# Fitting a nanobody to a mixed helix and strand surface

The site on this plasmid stabilization protein, from the Microgenomates group, posed a problem of mixed chemistry. Nonpolar side chains lay among glutamates, a glutamine and basic residues, so a binder had to cover greasy patches without stranding polar groups away from water or a partner.

Target sequence: MIVKFSPQLQKELEKIYRKERKLSDRIEKQLTLFEENPKHPSLRTHKLSGSLKNIWSISITSNIRMVYVLLNENSALFFKIGTHDVVYSE

Starting nanobody (VHH): QVQLVESGGGLVQPGGSLRLSCAASGRTLPFSFLYQAAWFRQAPGQGLEAVATISGGAGRTYYADSVKGRFTISRDNSKNTLYLQMNSLRAEDTAVYYCAAGSISGDGYDYWGQGTLVTVSS

A model of the two together, with the target as the first chain:
Amino acid sequence: MIVKFSPQLQKELEKIYRKERKLSDRIEKQLTLFEENPKHPSLRTHKLSGSLKNIWSISITSNIRMVYVLLNENSALFFKIGTHDVVYSE
Amino acid sequence: QVQLVESGGGLVQPGGSLRLSCAASGRTLPFSFLYQAAWFRQAPGQGLEAVATISGGAGRTYYADSVKGRFTISRDNSKNTLYLQMNSLRAEDTAVYYCAAGSISGDGYDYWGQGTLVTVSS
């Protein structure tokens, strides 16, 4: 699976990398697992329910998730990171 | 802004080895998992050739057929540096070598070094 970021998420992740090194290391670990196997149990991958179409999430920490859409069978575009409330908000 | 600076080029005999380094300076950390990186080369009168790439995330590597088994790309995020280990050098490897990096949010390479000359000659 190829990982891509929205421009806004890229900027947020760069801030996290500079300011919250433990969280950044966890993000790197989870994205590495996702690239190898999007179904890895640690990711707790699931499709978000509700009005949003084809939006998926993976676990970063127990309370932080990252959200993506599939661009094709081999590419995922991540566009949001946050807690449950942030991830599900419009 | 980020600046990329290559080093380690020079004159080497056929069959020899060189290690190129690319140091990044500035606020952006272009050799982290958030970026893809590559080495390109340009021989006199030729276009740019992508020699080796390292993806964002897991850091998967890809090599041009002309260098497979001889060259190794790597990165060290703690030193903010990209490397190219070049072994079993040949005359056709003579070129200016450029490092490049781009964010995963884009499809290309936004940051480029000035280049370092590698000459393989007896």

All structures and binding outcomes here were predicted computationally, and none was measured. Residues are numbered sequentially along each chain, not by an antibody scheme.

At the start, the binder's CDR1 lay against the target's helices, CDR2 reached target T32 and E35, and CDR3 met target Q10 and the strand bearing K4 and F5. Each variant was built from and compared with the working design, meaning the best one so far.

## CDR1 and CDR2 along the helices

L34V+Y35H, in CDR1, was predicted to diminish binding. Binder L34 had rested against target F5, L13 and E14, with its backbone hydrogen-bonded to Q10, while binder Y35 had touched and hydrogen-bonded to target E14. The variant had no reliable placement. Shorter side chains may have fallen short of these partners, but the two effects could not be separated.

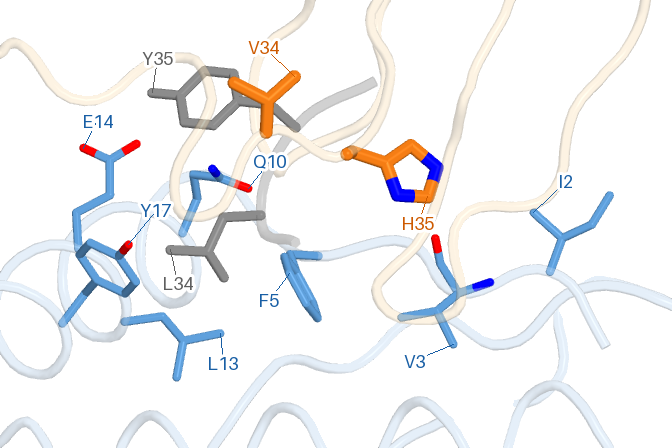
L34V+Y35H is overlaid on the earlier design's pose near target F5, Q10, L13 and E14, with old side chains gray, new ones orange and target residues blue. Here and below, any dashes link polar atoms that lie close in one sampled model; the description keeps to bonds found in a majority of the models.

The CDR2 substitution A58N was predicted to be damaging. Alanine had sat against target T32 and offered a backbone hydrogen bond to E35. With asparagine the binding geometry became uncertain, perhaps because a larger, polar group fitted poorly so near the helix.

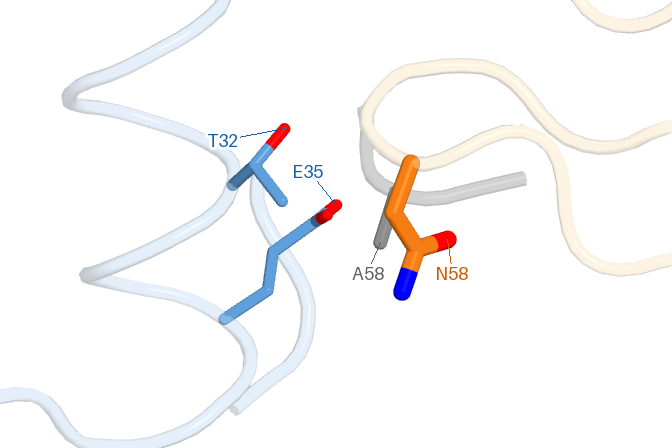
A58N is shown beside target T32 and E35.

## The strand and the nonpolar helical patch

For R60H+I104S, the prediction was diminished binding. Binder R60, in CDR2, had only grazed target M1 and E35, whereas I104, in CDR3, had lain against target K4 and F5. No dependable complex emerged. Lost nonpolar contact with the strand was one plausible cause, and lost positive charge near E35 was another.

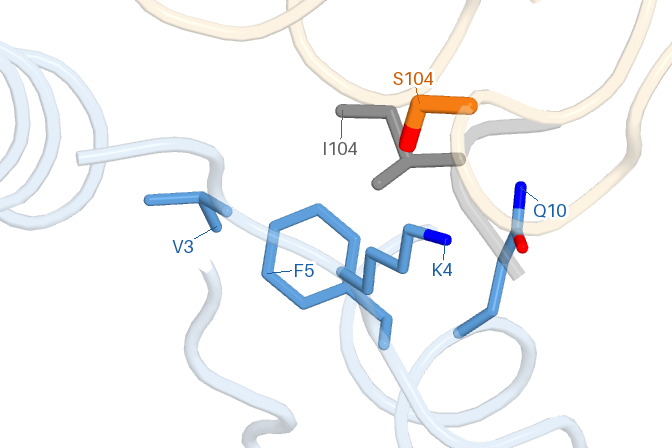
I104S is shown with target V3, K4, F5 and Q10.

F33K, in CDR1, was predicted to be damaging. The phenyl ring had covered target Y17, I27, E28 and L31, a largely nonpolar patch. Lysine could in principle pair with E28, yet the variant could not be placed with confidence. A flexible, charged chain was probably a poor replacement for a broad hydrophobic face.

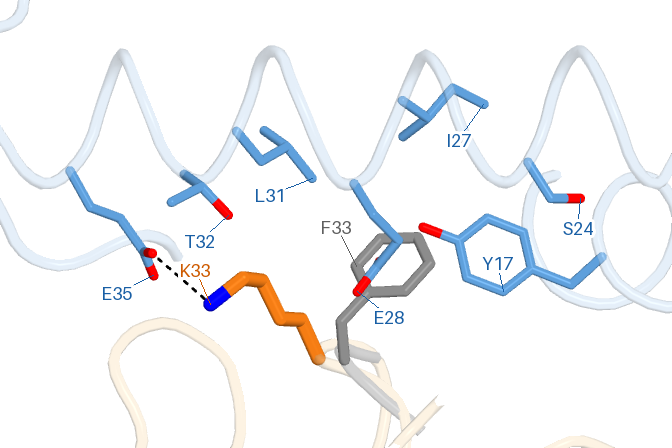
F33K appears among target Y17, I27, E28 and L31.

In CDR3, S105W was expected to diminish binding. Serine had touched target Q10 and hydrogen-bonded to it through the binder's backbone. The tryptophan's contacts were unresolved, though its bulky rings may have kept the loop from approaching as closely.

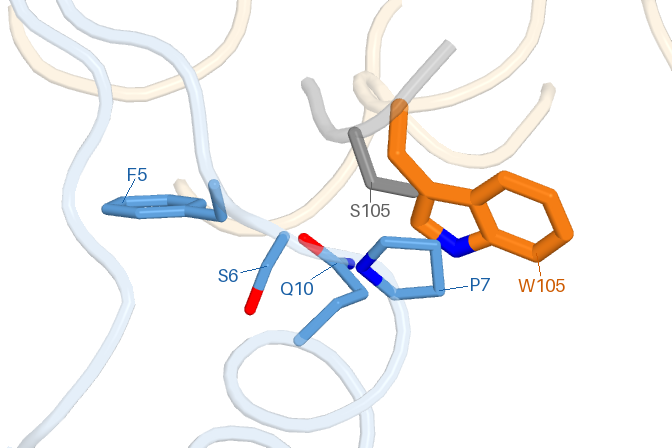
S105W is drawn with target F5, S6, P7 and Q10.

Combining S32R+I104F was predicted to be damaging. Binder S32, in CDR1, had leaned on target Y17, and binder I104 on target K4 and F5. Both substitutions added bulk, so crowding at either site was possible, but there was no trustworthy arrangement to show which mattered.

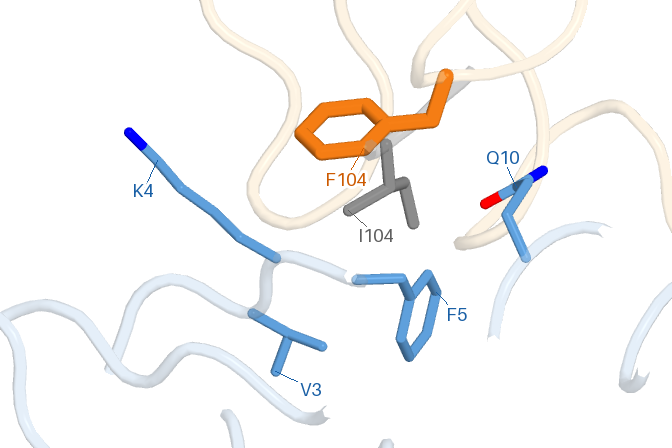
I104F is shown near target V3, K4, F5 and Q10.

F33Y+S105L diminished predicted binding. One substitution added a hydroxyl to the ring covering target Y17, I27, E28 and L31, and the other enlarged the residue beside target Q10. The resulting complex was uncertain. Burying an unpaired hydroxyl can be costly, but the leucine could equally have been responsible.

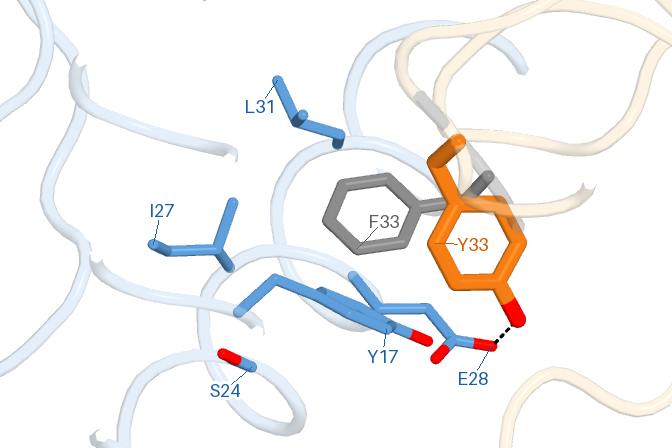
F33Y appears with target Y17, S24, I27, E28 and L31.

## Loop contacts around target F5, Q10 and Y17

I104N was predicted to be tolerated, with little change either way. Isoleucine had lain against target K4 and F5. Asparagine kept the F5 contact and hydrogen-bonded to the backbone of target V3, while its own backbone bonded to K4 and Q10. Elsewhere, binder Y35 lost its packing against target E14. New polar bonds may have balanced lost packing, and the substitution was not carried forward.

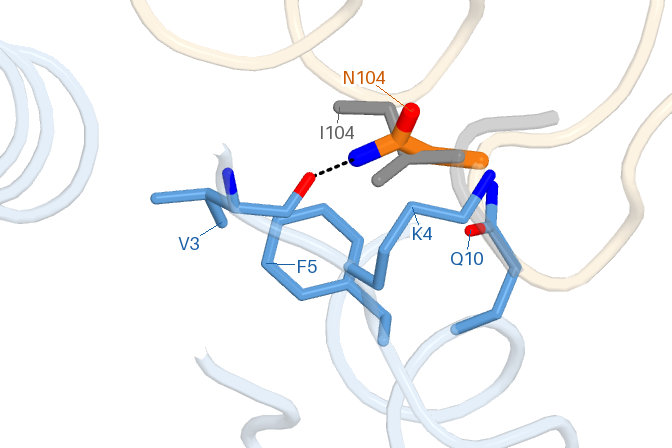
I104N is drawn beside target V3, K4, F5 and Q10.

With S32I, binding was predicted to diminish. Serine had fitted against target Y17, whereas the isoleucine variant had no credible placement. A hydrophobic group might seem suited to an aromatic neighbour, but this position may have lacked room for a branched chain.

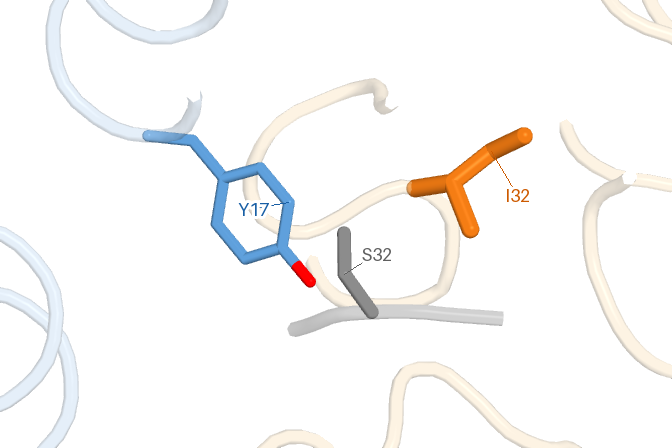
S32I is shown next to target Y17.

G56H+I104D was predicted to be damaging. Binder G56, in CDR2, had scarcely reached target E35, and binder I104 had covered target K4 and F5. The new contacts could not be assigned. Aspartate is costly to remove from water, and replacing glycine can restrict a loop's shape, so either substitution could have contributed.

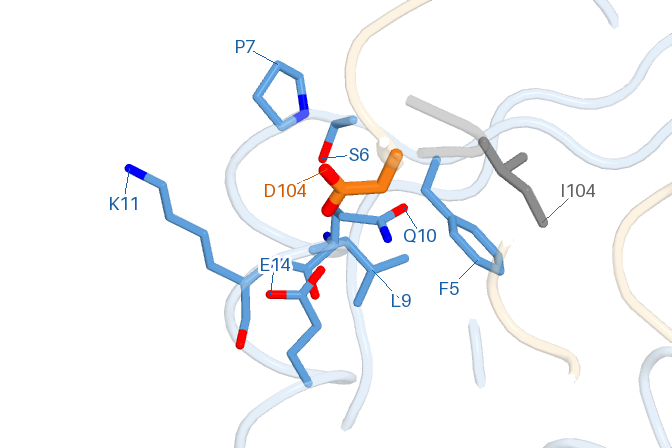
I104D is overlaid on the earlier design's pose, with target F5, P7, Q10, K11 and E14.

I104L was predicted to boost binding, and it replaced the starting sequence as the working design. Where isoleucine had touched target K4 and F5, leucine packed against F5 and made a main-chain hydrogen bond with that residue's backbone. Its backbone also bonded to target Q10. The side chains are isomers, so shape probably mattered more than hydrophobicity: moving the branch one carbon outward may have let the loop settle against the strand.

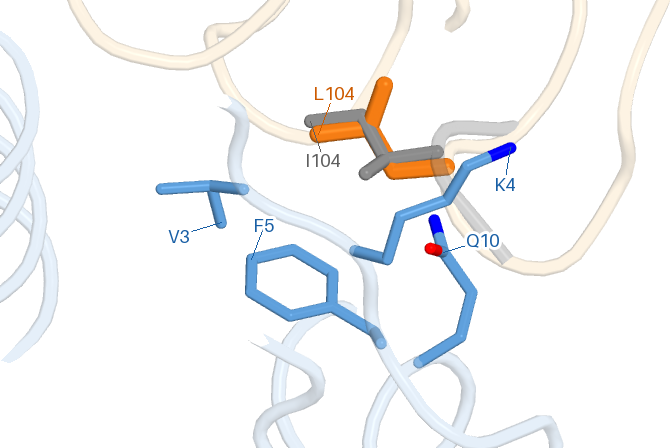
I104L appears with target V3, K4, F5 and Q10.

S105A was predicted to be tolerated, without a clear gain, and was not retained. In the working design, serine now touched target P7 and Q10, and alanine did the same. The serine hydroxyl therefore seemed dispensable.

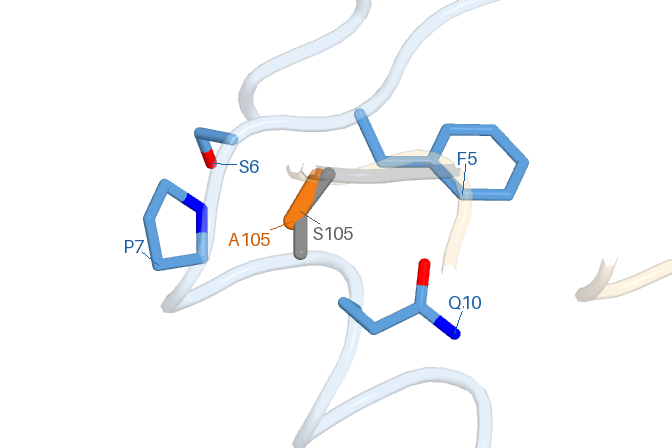
S105A is shown with target F5, S6, P7 and Q10.

L104H was predicted to be severely damaging. Leucine had supplied packing against target F5 and backbone hydrogen bonds to F5 and Q10, but histidine left the binder without a reliable orientation. Polarity alone seemed an insufficient explanation, since asparagine had been tolerated in place of isoleucine. The rigid ring may have been the greater difficulty.

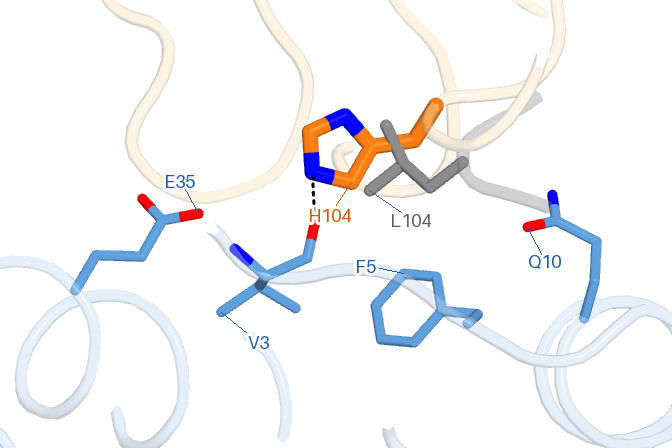
L104H is drawn with target V3, F5, Q10 and E35.

S105V left predicted binding essentially unchanged, so serine stayed. Valine preserved the contacts with target P7 and Q10, although binder L104 lost its backbone hydrogen bond to Q10. Together with the alanine and tryptophan variants, this suggested that size mattered more than polarity here.

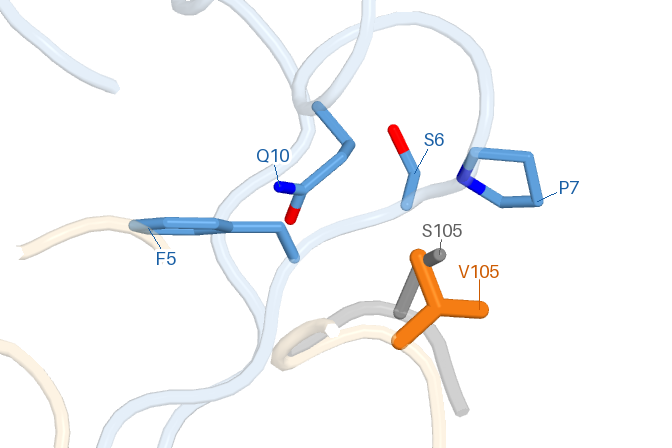
S105V appears beside target F5, S6, P7 and Q10.

## The helical face and its neighbouring strand

G57A, in CDR2, was predicted to boost binding greatly and joined I104L in the working design. Glycine had merely brushed target E28, T32 and E35. Alanine nestled against E28, L31 and T32, and its backbone hydrogen-bonded to T32 and E35. The methyl group plausibly filled a small gap while making the loop less flexible. The gain came despite loss of the bond from the binder's L104 backbone to target Q10.

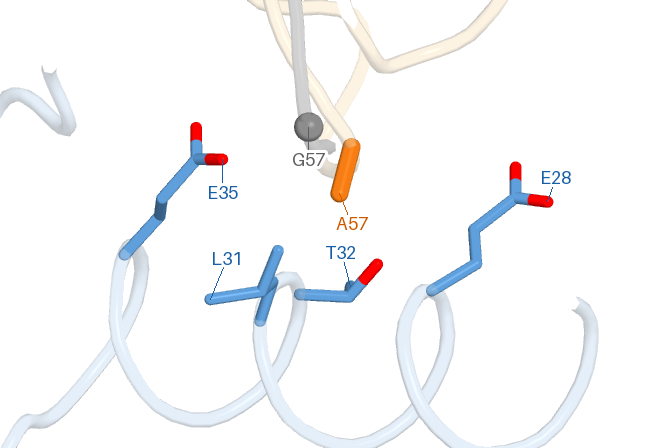
G57A is shown against target E28, L31, T32 and E35.

S32F was predicted to diminish binding sharply. Serine's contact with target Y17 gave way to an uncertain complex, with no evidence of useful ring stacking. As with isoleucine, and consistent with the arginine-containing pair, limited space was a likely explanation.

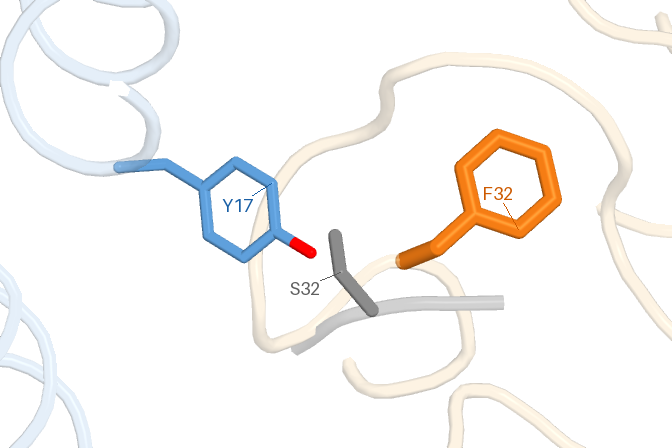
S32F is drawn beside target Y17.

For L104F, the predicted effect was strongly damaging. Phenylalanine kept leucine's packing and backbone pairing with target F5, and added contact with K4 and a backbone hydrogen bond to Q10. However, binder R60 lost its hydrogen bond to the backbone of target E35, and the backbone of binder G106 lost its bond to target K4. Accommodating the ring may have shifted the binder, so that local gains came at the expense of the wider interface.

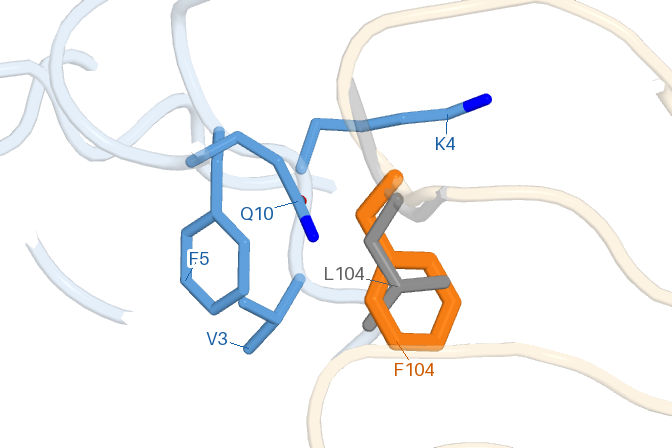
L104F appears among target V3, K4, F5 and Q10.

A57E+A58Q was expected to diminish binding greatly. Binder A57 had fitted against target E28, L31 and T32, with backbone bonds to T32 and E35, and binder A58 had rested on target E35. No convincing placement remained. Both replacements were longer, and glutamate brought negative charge toward an acidic surface. Crowding and repulsion were reasonable explanations, though neither substitution was tested alone.

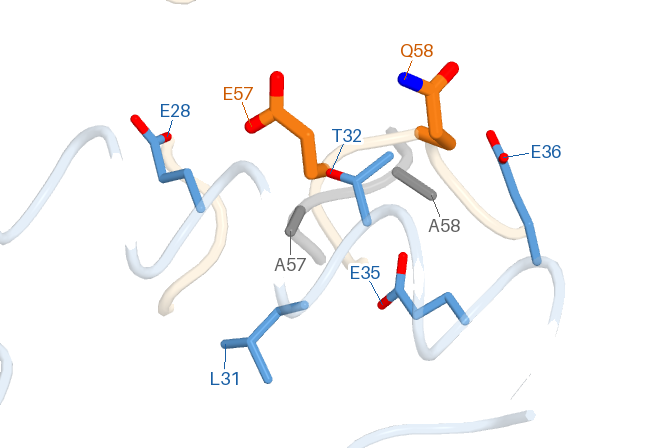
A57E+A58Q is shown with target E28, L31, T32, E35 and E36.

L29A+Q36T, in CDR1, was predicted to be advantageous, and both substitutions entered the working design. Alanine at binder position 29 touched target Y17, as leucine had, while neither glutamine nor threonine at position 36 made a consistent target contact. The contacts did not explain the gain, and neither substitution could be credited individually.

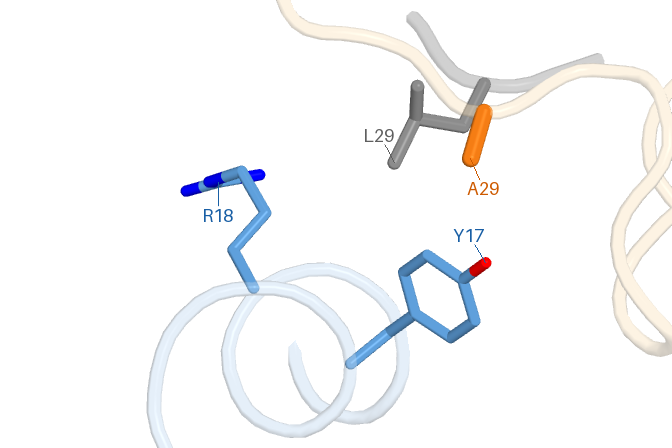
L29A is drawn near target Y17 and R18.

## What the target asked of a binder

The best design overall carried L29A+Q36T+G57A+I104L and was predicted to bind far better than the start, with a confidently modelled interface.

Final sequence: QVQLVESGGGLVQPGGSLRLSCAASGRTAPFSFLYTAAWFRQAPGQGLEAVATISGAAGRTYYADSVKGRFTISRDNSKNTLYLQMNSLRAEDTAVYYCAAGSLSGDGYDYWGQGTLVTVSS

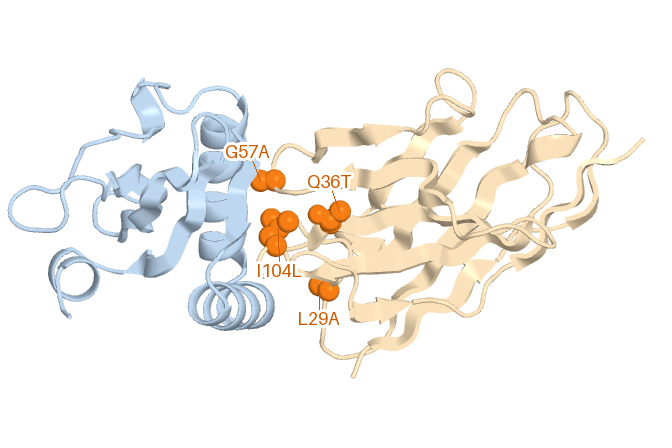
The whole final complex is shown with the target pale blue, the binder pale orange and the side chains that differ from the start as orange spheres.

In CDR1, the predictions favored keeping phenylalanine at 33 over target Y17, I27 and L31. They also favored the pairing of leucine at 34, against target F5 and L13, with tyrosine at 35, hydrogen-bonded to target E14. Position 32 did best as a small serine, and alanine at 29 and threonine at 36 were supported only as a pair.

In CDR2, the preference was for alanines at 57 and 58, small enough to let the backbone bond to the helix bearing target T32 and E35. In CDR3, it was for leucine at 104, with its backbone paired to target F5, and a compact serine, alanine or valine at 105. The final model also had salt bridges from binder R60 to target E35 and from binder D107 to target K4, though no variant isolated their value.

The predictions argued against lysine at 33, larger residues at 32, rings at 104, tryptophan at 105 and longer polar chains across 57 and 58. Overall, they favored nonpolar side chains sized to each patch, on loops lying close enough for their backbones to hydrogen-bond with the target.